Student: The target is the bacterial large ribosomal subunit protein bL21.

Target sequence: MYAVIEAAGRQYRVELGETVKMEKIASEPGTPIVFDKVLVVTTDAGTQIGKPYVLDAKVSGTIVRTTRDRKIRVFTYKNKTTHKKLIGHRQTSTYVKITEIG

Starting binder: GEEEEEEEEEDRRFFKYVLNRMEIIYDIVKEDNFSEEQIEQAIENIRALVEMRAKSPKQLKIGLKHAELFRKLLLQ

This is the structural model for those sequences.
């Protein structure tokens, strides 16, 4: 059983019971969260594909933690000067445990 | 000029978003061996995304062309 959801401008394939690393979500650890932008949901009854979202489908989770990841270097293959702009890039990630799909 | 640069950057963000959706859809179509009916539903998902997110007639037109090419890819 899995779903494809959209959250924080990105799209995630999630499975029930999985802890998923997502873009920053402004919520405290332990907070329940519901994702109502479900693109695809697969259950025992079959697969539902949204247009673009599946109506009445939701994915529930619990915020596990939000961390500041280490700085990462992202190279652009087209522009040498862009390399320098990315050196100080810091990412914040939110870990969400998926508790319910459907 | 500056208007053209901003429009090009917004276009890049829009099409990156659409292509990321297509990549996910492609993967699940192949992993779950979608039927032709399910593939058509997945293509309608992409068309609806384009219609909802397009911010200009240009984005809409080109986005729908991408959806049609994607349909041909999945149904071959």

Tutor: All structures and outcomes here are computed by a model, not measured.

Student: What does R21S do? In the binder's first helix, Arg21 forms a salt bridge with target Glu6 and lies against Gln11 and Leu39.

Tutor: It brings a large predicted gain, and this design becomes the parent. Ser21 keeps only the Gln11 contact, but binder Tyr17 and Asn20 gain hydrogen bonds to that residue. Removing the long arginine may let the helix settle better, outweighing the lost salt bridge.

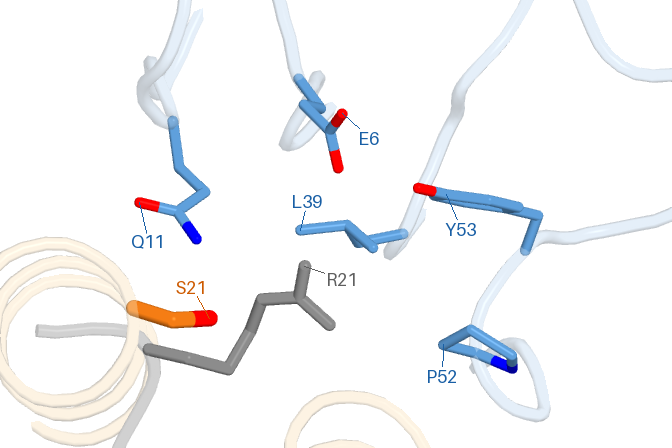
R21S near target Glu6, Gln11 and Leu39, with the old side chain gray, the new one orange and target residues blue. Throughout, dashed lines are the polar contacts of just the one model drawn; the discussion ignores those that don't recur across predictions.

Student: And S21E with M52F? Ser21 touches target Gln11, while Met52, in the second helix, meets target Pro52 and Tyr53.

Tutor: Predicted binding is about the same, so the parent stays. Glu21 only grazes target Val4, Gln11 and Leu39, and Phe52 grazes Tyr53. Binder Asn45 gains a hydrogen bond to the target's Leu39 backbone, perhaps offsetting the looser packing.

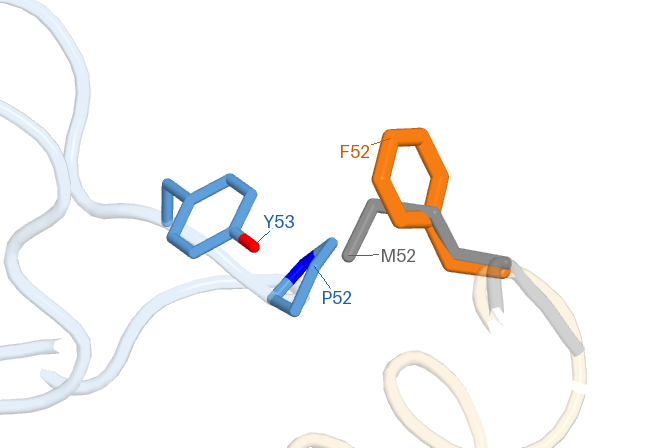
M52F beside target Pro52 and Tyr53.

Student: What about N45W? Asn45, in the second helix, hydrogen-bonds to the target backbone at Gly50 and Pro52.

Tutor: The model makes this design far less likely to bind. Trp45 touches target Leu39, Ile49, Gly50 and Pro52, but keeps the hydrogen bond only to Pro52, and several first-helix contacts disappear. A small polar side chain probably fits this loop's exposed backbone, whereas a bulky ring shifts the binder.

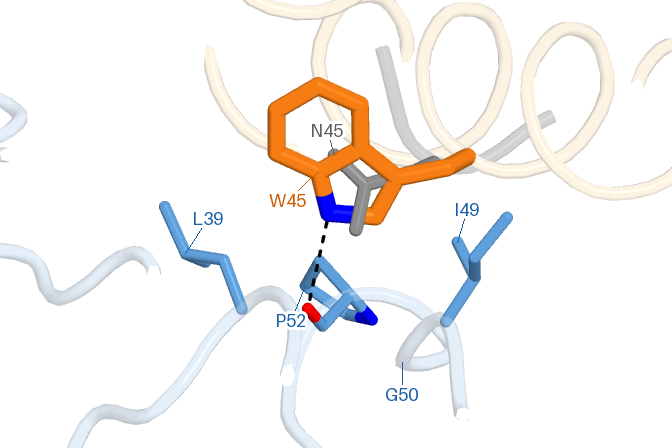
N45W among target Leu39, Ile49, Gly50 and Pro52.

Student: How does I24M fare? Ile24, in the first helix, rests on target Val4, Gln11 and Tyr12.

Tutor: Predicted binding is weaker. Met24 keeps those contacts and reaches Arg13, but binder Asn20 loses its hydrogen bond to the Gln11 backbone. Compact, branched isoleucine may fit these strands better than a longer, flexible chain.

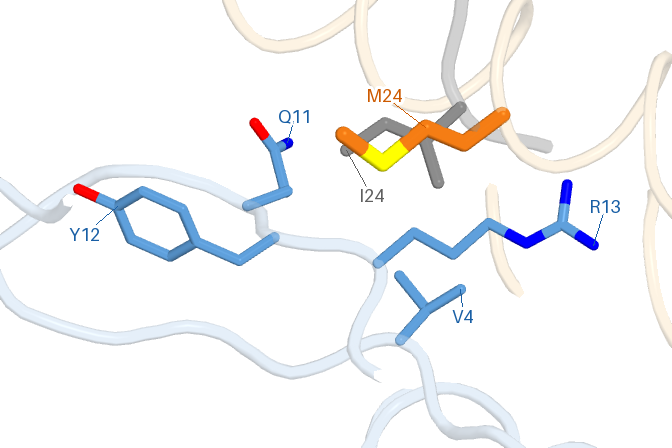
I24M against target Val4, Gln11, Tyr12 and Arg13.

Student: What if I28M comes with L49F? Ile28, in the first helix, contacts target Tyr2, Arg13 and Val40; Leu49, in the second, contacts Leu39 and Pro52.

Tutor: Together they give a predicted loss. Met28 trades Arg13 for Val4, Phe49 loses Leu39, and binder Tyr17 loses its hydrogen bond to target Glu6. Either substitution could be disturbing the fit.

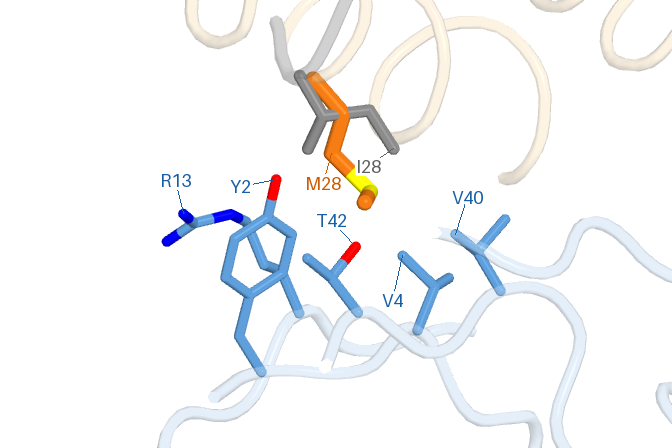
I28M near target Tyr2, Val4, Arg13 and Val40.

Student: And E31T? Binder Glu31 makes a salt bridge with target Arg13.

Tutor: The prediction hardly moves, and the parent stays. Thr31 has no lasting contact with the target. The bridge seems dispensable, perhaps because water competes for its charges.

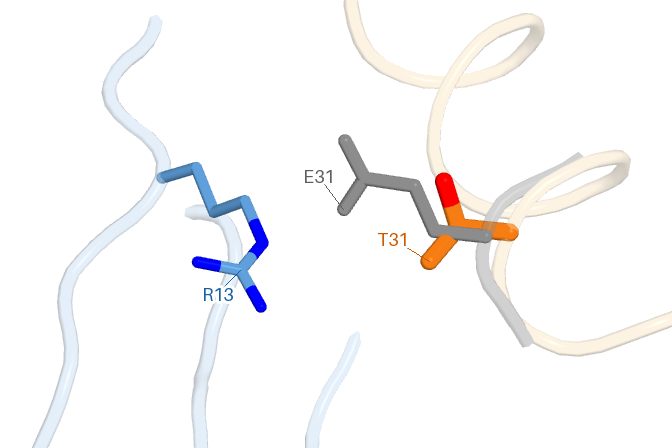
E31T beside target Arg13.

Student: What does Q38H change? Gln38, in the second helix, just brushes target Thr47 and Ile49.

Tutor: Predicted binding stays level, so it is not kept. His38 sits more fully against both residues, but that apparently adds little.

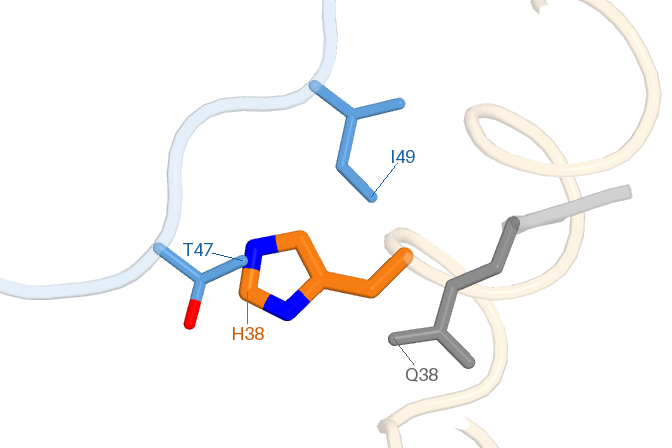
Q38H beside target Thr47 and Ile49.

Student: What about I28A, where the isoleucine meets target Tyr2, Arg13 and Val40?

Tutor: This is expected to be a weaker binder. Ala28 reaches only Tyr2. As the sole substitution, it suggests that this position needs enough nonpolar bulk to cover the target's strands.

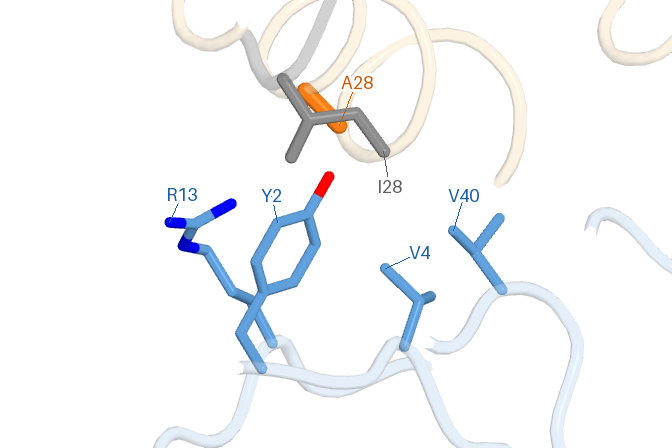
I28A near target Tyr2, Val4, Arg13 and Val40.

Student: And Q41A? Gln41, in the second helix, leans on target Ile49.

Tutor: There is no real predicted change, and the parent stands. Ala41 still touches Ile49, so glutamine's polar tip probably contributes little.

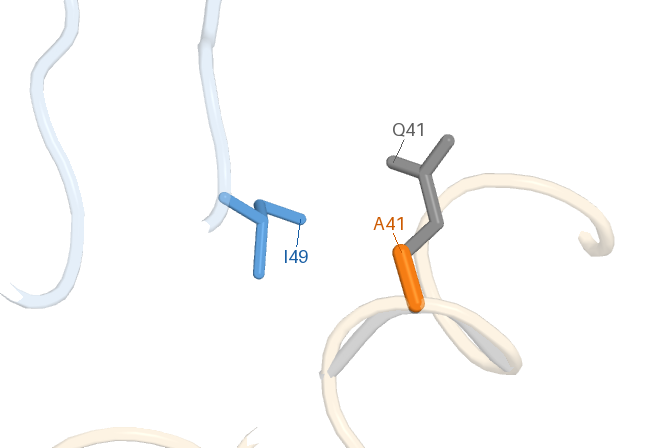
Q41A beside target Ile49.

Student: How about N20F with I24M? Asn20 hydrogen-bonds to target Arg10 and Gln11, including the latter's backbone, and Ile24 touches Val4, Gln11 and Tyr12.

Tutor: The pair is less likely to bind, by the model. Phe20 cannot make those hydrogen bonds and only skims Gln11, while Met24 exchanges Val4 for Arg13. I24M alone already gives a predicted loss, so the phenylalanine's share is unclear.

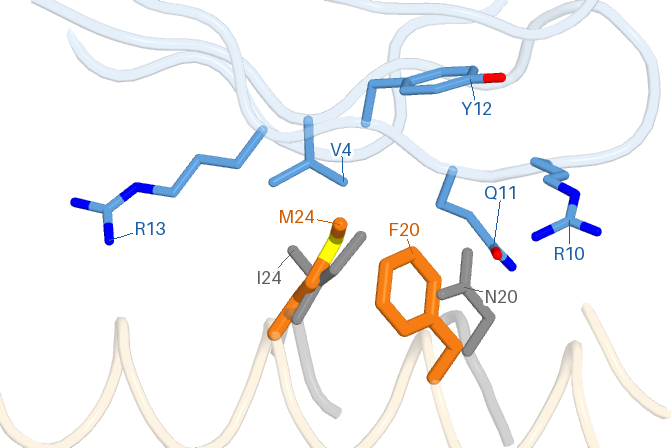
N20F and I24M near target Val4, Arg10, Gln11, Tyr12 and Arg13.

Student: What of G1N with Q41A? Gly1 has no stable target contact, and Gln41 touches target Ile49.

Tutor: Predicted binding is essentially unchanged, so neither is carried forward. Asn1 also finds no steady partner, and Ala41 keeps Ile49, as it does alone.

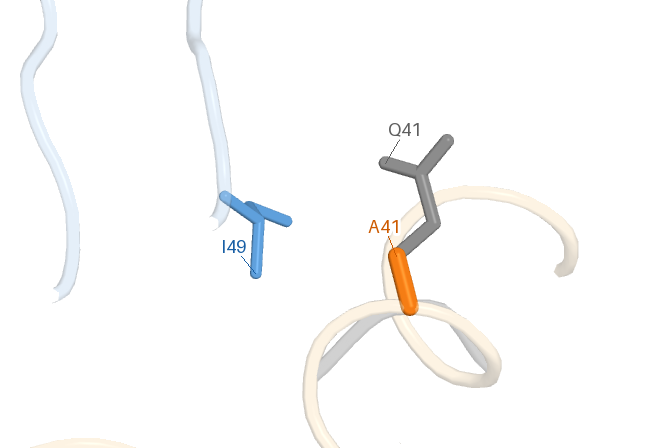
Q41A next to target Ile49.

Student: And R53H? Arg53, in the second helix, forms a salt bridge with target Glu6.

Tutor: The model sees neither gain nor loss, and the parent remains. His53 hydrogen-bonds to target Tyr53 instead. The new bond may compensate, or the bridge may matter little.

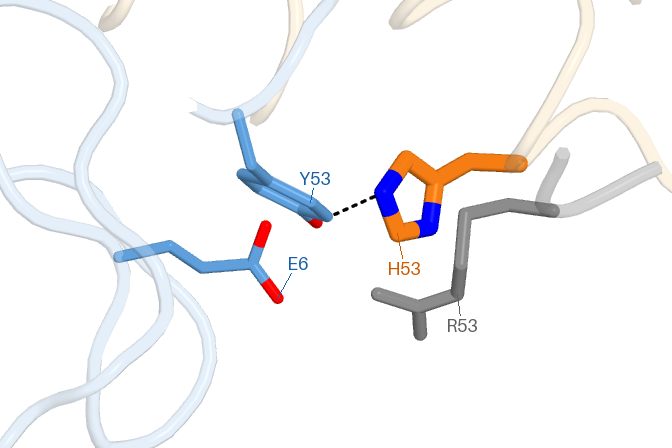
R53H near target Glu6 and Tyr53.

Student: What happens with Y17K and I28Y? Tyr17 lies against target Glu6 and Gln11, hydrogen-bonding to Glu6 and, through its own backbone, to Gln11. Ile28 meets Tyr2, Arg13 and Val40.

Tutor: The predicted loss is large. The model cannot place the binder reliably, so there are no new contacts to interpret. Losing the ring at 17, crowding position 28, or both could be responsible.

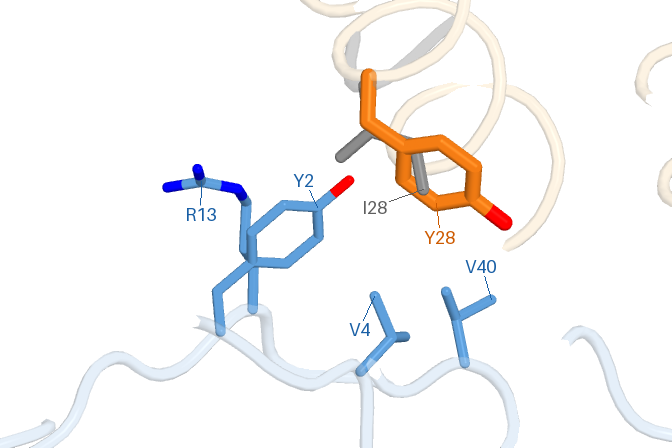
I28Y with target Tyr2, Val4, Arg13 and Val40.

Student: What about A42L? Ala42, in the second helix, scarcely reaches target Ile49.

Tutor: Predicted binding is stronger, and this becomes the parent. Leu42 settles against Ile49, and binder Asn45 gains contact with target Pro52 and a hydrogen bond to the Leu39 backbone. The larger nonpolar side chain likely fills a gap, outweighing some lost first-helix contacts.

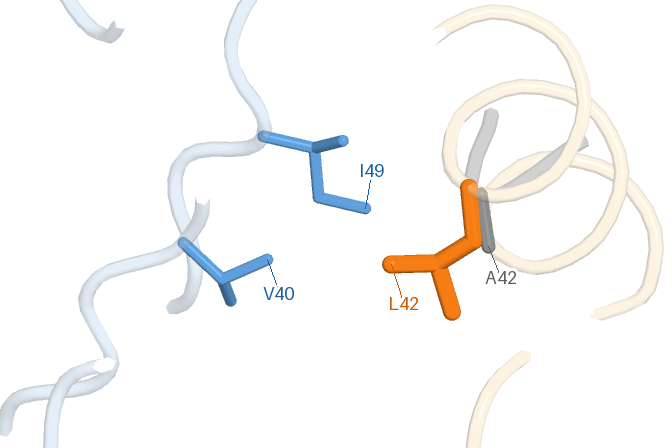
A42L near target Val40 and Ile49.

Student: And I24W with A48N? Ile24 touches target Val4, Gln11 and Tyr12; Ala48, in the second helix, touches Pro52.

Tutor: The model expects a weaker binder. Trp24 leaves Tyr12 for Leu39 and Val40, while Asn48 keeps Pro52. Binder Asn20 loses hydrogen bonds to target Arg10 and Gln11, and binder Lys16 comes near the like-charged Arg10. The big ring may displace the helix, though the two substitutions cannot be separated.

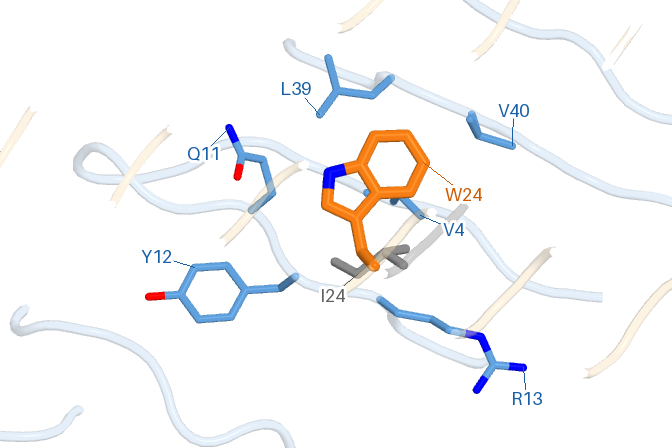
I24W among target Val4, Gln11, Tyr12, Arg13, Leu39 and Val40.

Student: What about A48L with L49R? Ala48 touches target Pro52, and Leu49 touches Leu39 and Pro52.

Tutor: They give a predicted gain and are kept. Leu48 reaches target Lys51 as well as Pro52, and Arg49 retains both of leucine's partners, probably through its long carbon stem. Fuller coverage of the loop may help, but neither substitution can be credited alone.

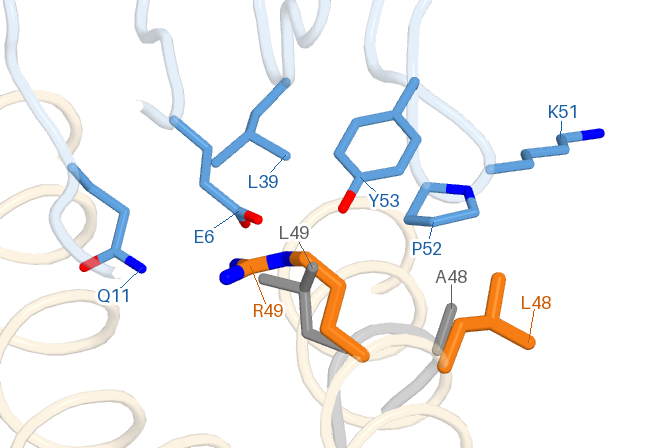
A48L and L49R near target Glu6, Leu39, Lys51 and Pro52.

Student: Which design is best overall?

Tutor: That last one, carrying R21S, A42L, A48L and L49R. Its predicted binding is far stronger than the starting binder's, and the modelled interface is confident.

Final binder: GEEEEEEEEEDRRFFKYVLNSMEIIYDIVKEDNFSEEQIEQLIENIRLRVEMRAKSPKQLKIGLKHAELFRKLLLQ

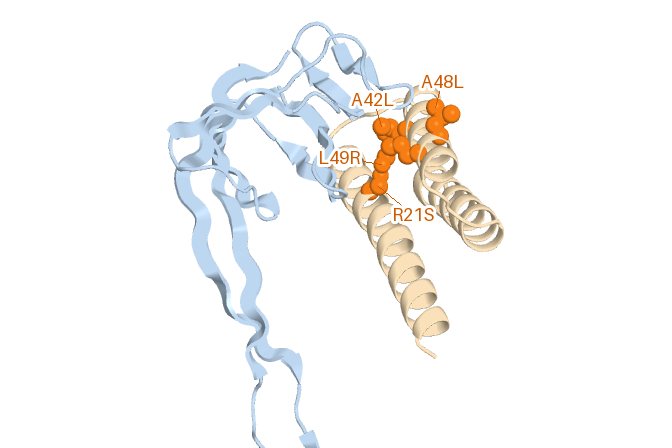
The final complex, with the target pale blue, the binder pale orange and side chains that differ from the start as orange spheres.

Student: So what does this target want from a binder?

Tutor: On the first helix, the predictions favor serine over arginine at 21, beside target Gln11, and branched, nonpolar isoleucines at 24 and 28, over target Tyr2, Val4 and Val40. Tyr17 and Asn20 supply hydrogen bonds to target Glu6 and Arg10, though neither is varied alone.

On the second helix, they favor leucine at 42 against target Ile49, small polar Asn45 against the loop backbone, and the Leu48 and Arg49 pair around Pro52. Positions 31, 38, 41 and 53 tolerate the substitutions tried, so salt bridges seem to matter less than fit. They argue against tryptophan at 45, methionine at 24 and alanine at 28, and, less certainly, against large rings at 24 or 28.